Swapping side chains on a minibinder for a DUF2493 protein

The target is a DUF2493 domain-containing protein from Gammaproteobacteria.

Target sequence: MRLLICAGRHFKDAERLCLALDQCHGLQPVALLGHLLHAGSGLPDEAERWCRERGADSRAYDYPERSGSDNALREYGEAVLGDAAPDLLLVFPGGRLASELIQVAHAADVPLMLAYRPLSAP

Starting binder sequence: NEAYLFELILKKLSEYAGRSKEDDVEDIIDFVDYMLDNSESVSEETIEKIKKEVKSALEKYKGNPKAFFKELFSIFRRLRSR

Backbone model:
């Protein structure tokens, strides 16, 4: 399948990323992984490594440092979704870009999965 | 406990006190969304309501980071007090 993933700039958990990718890959083998991840998270490199280790193709999308208006984010989300042409969108916690991409995918009838989990109080 | 979540958000907001830069606006919005999306303490209905208030504050105070942060403090102080 063609998988697109997105996360907010504060999501940095490589283990959760790879576990969710392995779960998706086990259900239906990933042929192309599009990833829209903040460069400062280190996760773009982790996604590329995951692809190399499983023999999947990859497509990295730039995470904008400045979002601008909601309309600008929506237009960017539409461009990424159109280029990635995913069978499934997998979204990790956080961010205005991720929120706009969810709305774009819903409007385009792209199946989506939310990889959220609760924060525990100490 | 949602009060604890709101306390963590308020602590993060205080780290930006006195900075009031446009890049800090982008960062705090994404942090709030991250915290809400990771929380089980707050209903989805309440999460959507909070996200809507934050989005409205962003539009209302576009180009005025200081006023935006002041509004966010007000929102989360009110939510914590419940």
């Amino acid at each position: 399948m063609r998988l697109l993933i997105c996360a907010g700039r504060h999501f940095k958990d490589a283990e959760r990323l790879c576990l969710a990718l392995d779960q998706c890959h086990g259900l239906q083998p990933v042929a192309l992984l599009g990833h829209l991840l903040h460069a400062g998270s280190g996760l773009p490199d982790e996604a590329e490594r995951w692809c190399r280790e499983r023999g999947a193709d990859s497509r990295a999308y730039d995470y904008p440092e400045r979002s601008g208006s909601d309309n600008a984010l929506r237009e960017y989300g539409e461009a990424v979704l159109g280029d990635a042409a995913p069978d499934l969108l997998l979204v990790f916690p956080g961010g205005r870009l991720a929120s706009e991409l969810i709305q774009v995918a819903h409007a385009a009838d792209v199946p989506l999965m939310l990889a959220y989990r609760p924060l525990s109080a100490p | 406990n949602e009060a604890y979540l709101f306390e963590l958000i308020l602590k993060k907001l205080s780290e930006y006190a006195g900075r009031s830069k446009e890049d800090d606006v982008e960062d705090i919005i994404d942090f709030v969304d991250y915290m809400l999306d990771n929380s089980e303490s707050v209903s989805e209905e309440t999460i959507e309501k909070i996200k809507k208030e934050v989005k409205s504050a962003l539009e209302k105070y576009k180009g005025n980071p200081k006023a935006f942060f002041k509004e966010l403090f007000s929102i989360f102080r009110r939510l914590r007090s419940r």

Every structure and binding effect here, however plausible, is computed rather than measured.

The first candidate changes the binder's E to G at position 26, Y to F at position 34 and L to K at position 58. Is it a better, worse or equivalent binder compared with the template, meaning the best design so far?

Result: Predicted to be equivalent, so the starting design stays the template. On the binder's second helix, G26 gives up a hydrogen bond to target S67, while F34 rests against target H10, F11 and P93 just as tyrosine does. On the third helix, K58 gains a salt bridge to target D70 but sits near the like charge of target R96. Binder D30 also gains a salt bridge to R96, and binder D37 loses a hydrogen bond to target G94. These gains and losses may cancel.

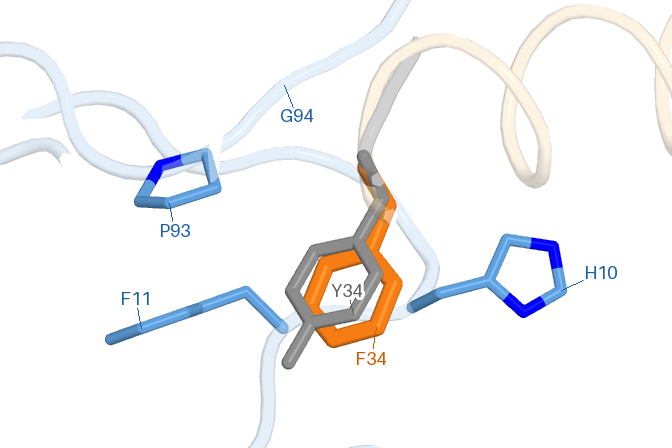
Y to F at position 34, with the old side chain in gray, the new one in orange, and target H10, F11, P93 and G94 in blue. The close-ups each come from a single predicted structure, whose polar contacts are dashed; the text follows the consensus of the predictions, so the two can differ.

Which tag fits E to Y at position 40: better, worse or tie?

Result: A predicted tie, and the swap is not kept. In this binder loop, glutamate touches target P118. Tyrosine adds contact with target R117 and a hydrogen bond to the P118 backbone, but the extra contacts bring no evident benefit.

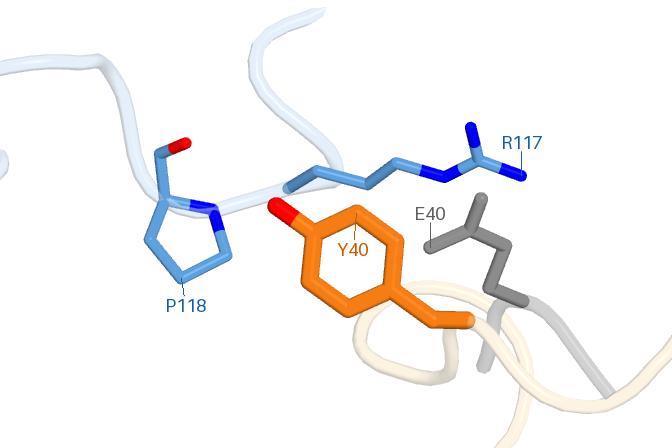
E to Y at position 40, beside target R117 and P118.

Would D to S at position 30 make a stronger or a weaker candidate for binding?

Result: Weaker, by prediction. In the template, D30 on the second helix forms a salt bridge with target R9, lies against target G95 and hydrogen bonds to the backbone of target R96. The serine candidate cannot be placed reliably on the target. A shorter, neutral side chain probably cannot serve both the arginine and the backbone.

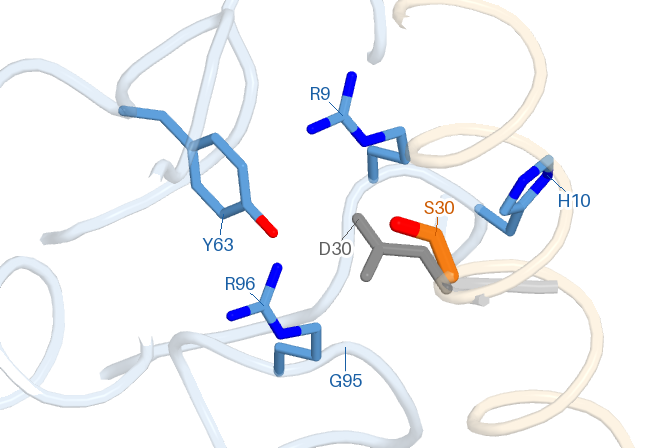
D to S at position 30, laid onto the template's pose near target R9, G95 and R96.

Is S to P at position 39 likely to make the binder stickier toward the target?

Result: No, it is predicted to be less sticky. Binder S39 sits in a loop and only grazes target R117, P118 and L119, yet proline leaves the binding arrangement uncertain. Such faint contacts explain little; proline may restrict the loop's shape or remove a useful backbone NH.

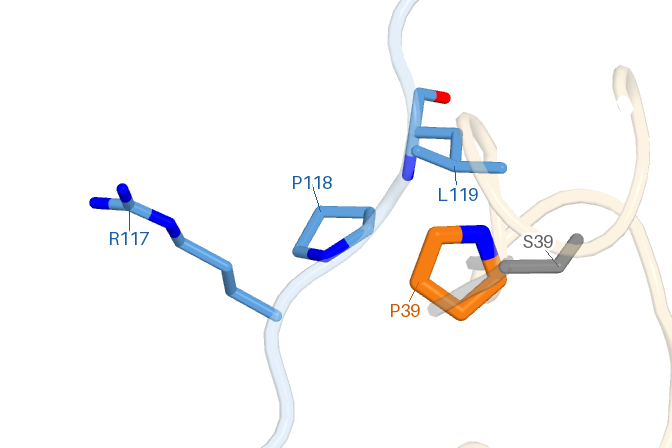
S to P at position 39, laid onto the template's pose near target R117, P118 and L119.

Take D to T at position 23, D to L at position 30 and D to F at position 37 together: better binder, worse binder or equivalent?

Result: A far worse binder in the prediction, with no dependable placement. The second helix loses D23, which brushes target R66; D30, which pairs with target R9; and D37, which hydrogen bonds to the backbone of target G94. Leucine and phenylalanine side chains cannot supply those polar bonds, though no single swap can be assigned the whole loss.

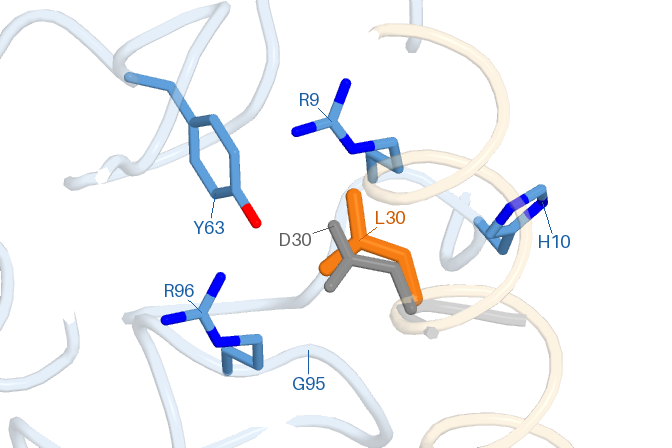
D to L at position 30, laid onto the template's pose near target R9, G95 and R96.

How would you tag K to N at position 55: better, worse or tie?

Result: A tie, as computed, leaving the starting template in place. K55 on the binder's third helix forms a salt bridge with target D70, whereas asparagine makes no lasting contact. That bridge appears dispensable, as charge pairs exposed to water often are.

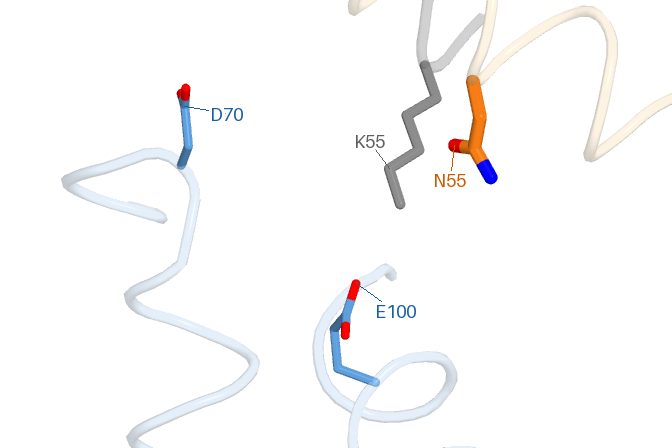
K to N at position 55, with target D70 and E100.

Would D to F at position 33 give a stronger or a weaker candidate?

Result: Stronger, the prediction suggests, and it becomes the template. Aspartate at this second-helix position touches target G94 and G95. Phenylalanine keeps both and extends to target R96 and S99. Glycines leave their backbone exposed, and a flat ring plausibly covers that surface better than a small charged group.

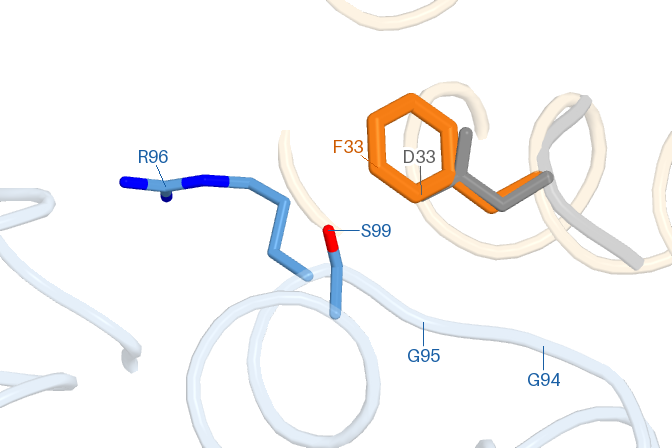
D to F at position 33, beside target G94, G95, R96 and S99.

Is Y to V at position 34 likely to make this new template stickier?

Result: No, it is expected to be far less sticky. Binder Y34 nestles against target H10, F11 and P93, and with valine no trustworthy complex emerges. Since phenylalanine keeps those contacts in the first candidate, the ring seems to matter more than the hydroxyl. Valine is hydrophobic too, but probably too short to fill the space.

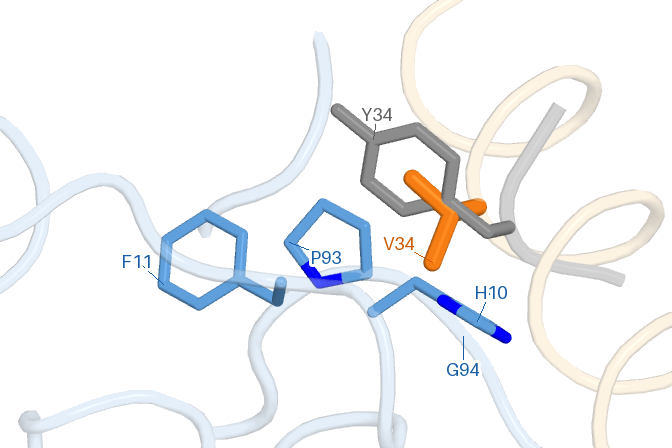
Y to V at position 34, with target H10, F11, P93 and G94.

Consider E to R at position 26, D to H at position 27 and I to V at position 29: better binder, worse binder or equivalent?

Result: Computed to be far worse, with its position on the target unresolved. In the template, binder E26 hydrogen bonds to target S67 and pairs with target R96, binder D27 hydrogen bonds to target H10, and binder I29 leans on R96. Reversing a charge beside an arginine could cause repulsion, but the three effects cannot be separated.

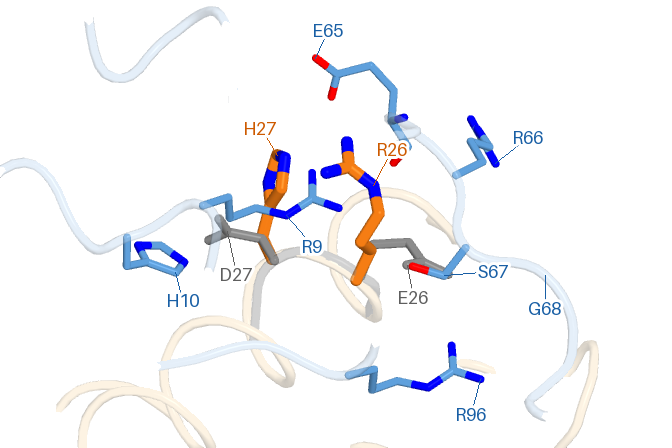
E to R at position 26 and D to H at position 27, laid onto the template's pose near target H10, S67 and R96.

Does D to Q at position 30 earn the tag better, worse or tie?

Result: Worse by a wide predicted margin, and without a reliable fit. In this template, binder D30 hydrogen bonds to target Y63 as well as engaging target R9 and the R96 backbone. Glutamine is polar but longer and uncharged. As with serine, hydrogen bonding ability alone seems insufficient.

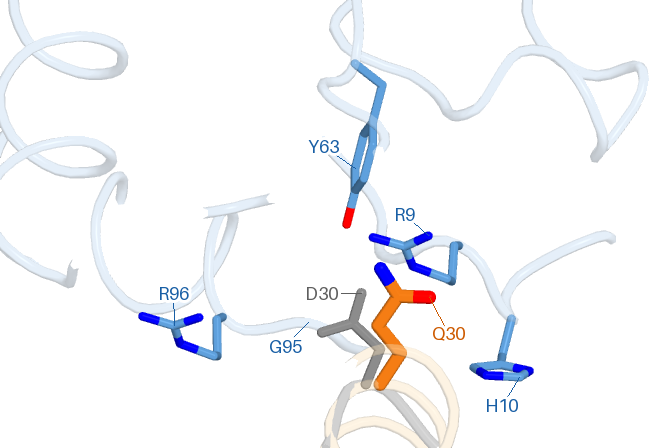
D to Q at position 30, laid onto the template's pose near target R9, Y63 and R96.

Would a candidate with D to E at position 23, D to F at position 30 and F to E at position 33 be stronger or weaker?

Result: Much weaker, it seems from the prediction, which settles on no clear complex. Position 23, paired with target R66 in the template, stays acidic. However, the binder loses both the aspartate facing target R9 and the ring over target G94 and G95. The earlier single swaps make both losses plausible causes.

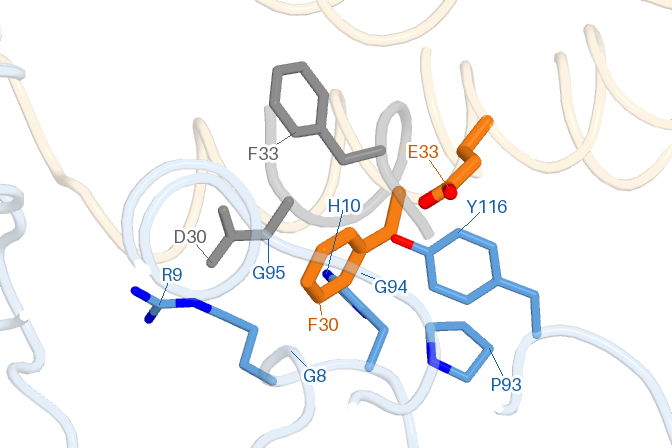
D to F at position 30 and F to E at position 33, laid onto the template's pose near target R9, G94 and G95.

Are E to G at position 26, D to G at position 27 and D to P at position 30 likely to make the binder stickier?

Result: No, far less sticky is the prediction, and the binding geometry is uncertain. These swaps strip away the acids that engage target S67, H10 and R9. Glycine and proline also tend to destabilize helices, so the second helix itself may suffer.

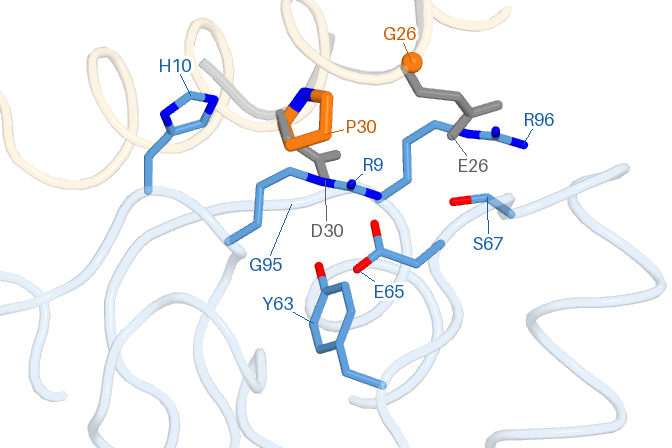
D to P at position 30 and E to G at position 26, laid onto the template's pose near target R9, S67 and R96.

How do you rate N to S at position 38: better binder, worse binder or equivalent?

Result: A better binder, as modelled, so S38 joins F33 in the template. At the end of the second helix, asparagine hydrogen bonds to target R16 and presses against target P93, while serine only skims P93. The contacts do not explain the gain, although a smaller residue might ease crowding.

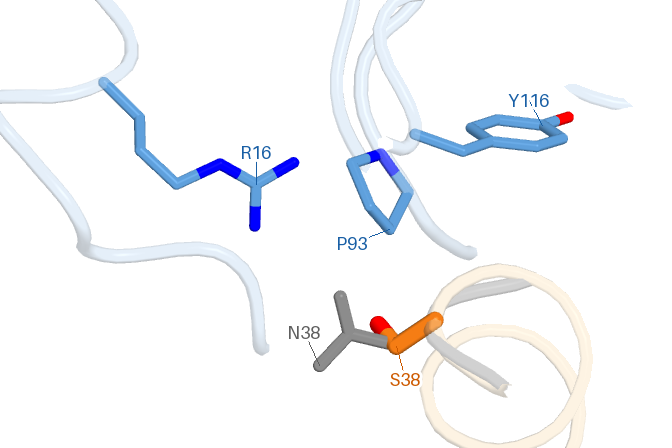
N to S at position 38, with target R16, P93 and Y116.

Which tag goes with I to V at position 47: better, worse or tie?

Result: A computed tie, so I47 stays. Neither side chain at this third-helix position keeps in touch with the target, and the binder apparently tolerates the small trim.

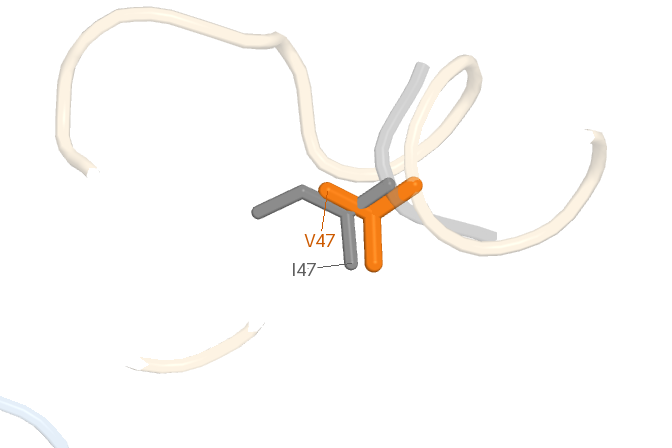
I to V at position 47, with no target residue close enough to draw.

Would D to E at position 23, I to F at position 28 and F to Y at position 33 yield a stronger or a weaker candidate?

Result: Stronger, by prediction, and all three swaps enter the template. Binder E23 loses aspartate's salt bridge to target R66, F28 has no persistent target contact, and Y33 covers the same target residues as phenylalanine. Elsewhere, binder D37 trades its hydrogen bond to target G94 for packing, binder K55 regains its bridge to target D70, and binder L58 leaves target R96. These mixed changes single out no swap as the cause.

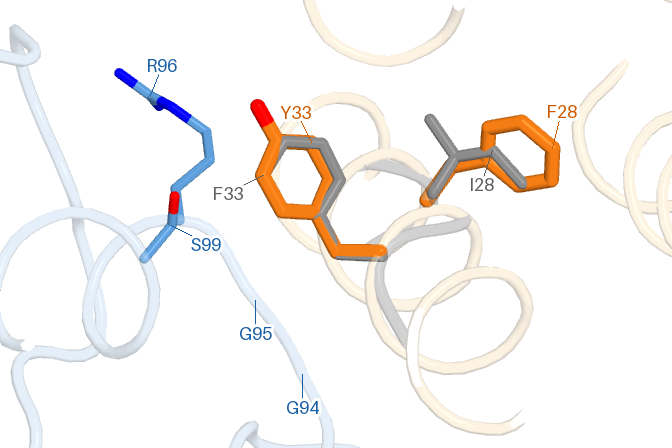
F to Y at position 33 and I to F at position 28, with target G94, G95, R96 and S99.

Is E to G at position 26, on its own, likely to make the binder stickier?

Result: No, it is modelled as far less sticky. Binder E26 lies against target R66 and S67 and hydrogen bonds to the S67 backbone; glycine barely reaches target R66 and R96. Binder D27 picks up contact with R66, while binder D37 slips off target G94. Losing the hold on S67 may be costly here, but the first candidate includes this swap and ties, so the cost seems to depend on the surrounding sequence.

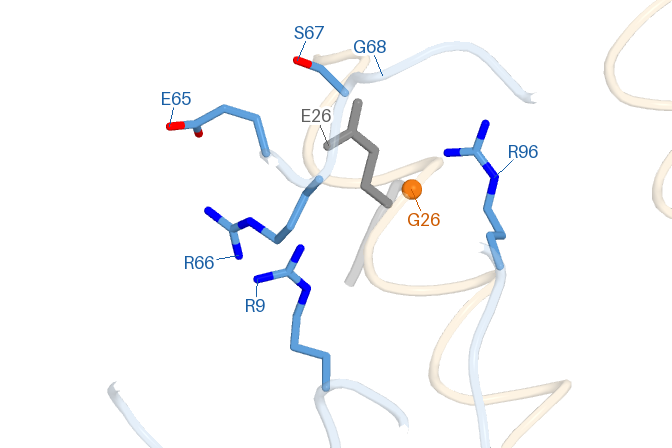
E to G at position 26, near target R66, S67 and R96.

Evaluate S to N at position 20, E to D at position 23 and Y to D at position 33: better binder, worse binder or equivalent?

Result: Predicted to be far worse. Loop position 20 stays clear of the target, and binder D23 recovers its salt bridge to target R66. Binder D33 still touches target G94 and G95 but no longer reaches R96 or S99. Binder E59 also comes near the like charge of target D70. Losing the ring is a likely contributor, given the earlier single swap at position 33, though it is not isolated here.

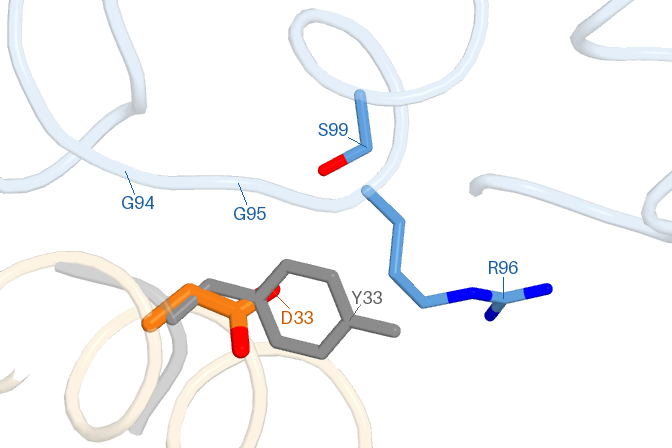
Y to D at position 33, beside target G94, G95, R96 and S99.

What tag would you give D to L at position 37: better, worse or tie?

Result: Worse, as computed, so the template stands. Binder D37 contacts target P93, G94 and Y116, and leucine keeps only Y116. Binder Y33 also loses contact with target G94 and S99, and binder S39 loses its backbone hydrogen bond to target R117. The bulkier, nonpolar side chain may unseat this end of the helix.

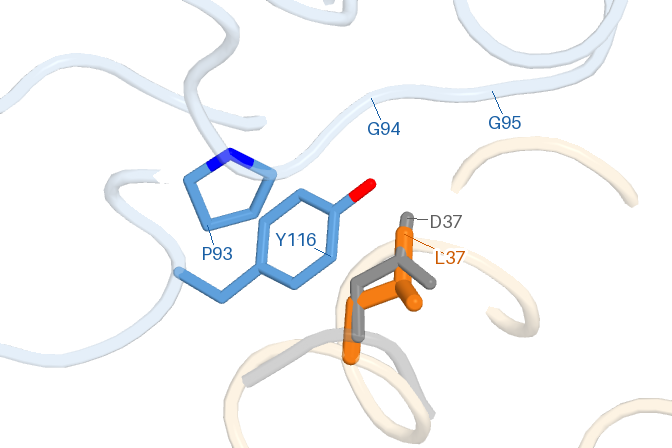
D to L at position 37, with target P93, G94, G95 and Y116.

The best design overall carries D to E at position 23, I to F at position 28, D to Y at position 33 and N to S at position 38. It is predicted to bind far better than the start, with a confidently modelled interface.

Final binder sequence: NEAYLFELILKKLSEYAGRSKEEDVEDFIDFVYYMLDSSESVSEETIEKIKKEVKSALEKYKGNPKAFFKELFSIFRRLRSR

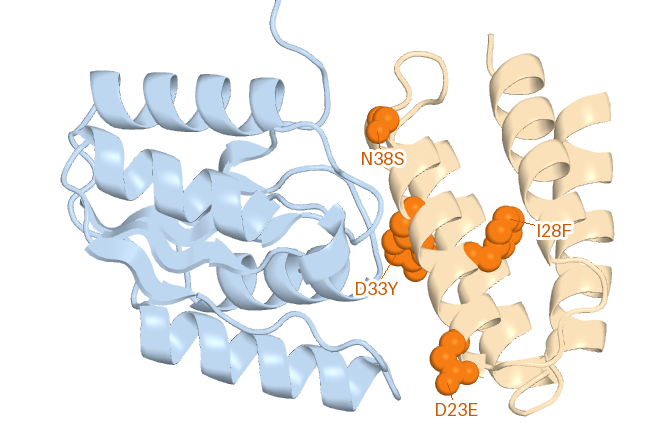
The whole final complex, with the target in pale blue, the binder in pale orange and side chains that differ from the start as orange spheres.

The predictions favor a binder whose second helix presents acids followed by aromatic rings. They prefer aspartate at position 30, facing target R9 and the R96 backbone, and every candidate that replaces it fares worse. Glutamate at 26 holds target S67, and aspartate at 37 suits target P93, G94 and Y116 better than leucine does. Binder D27 and F31 meet target H10, and binder I29 meets target R96, though none is tested alone. Tyrosine or phenylalanine fits at 33, over the target's G94 and G95, and at 34, against its H10, F11 and P93. Serine is favored over asparagine at 38, while the swaps tried at 40, 47 and 55 matter little. The predictions argue against removing the central acids, replacing either ring at 33 or 34 with a small side chain, or putting proline at position 39.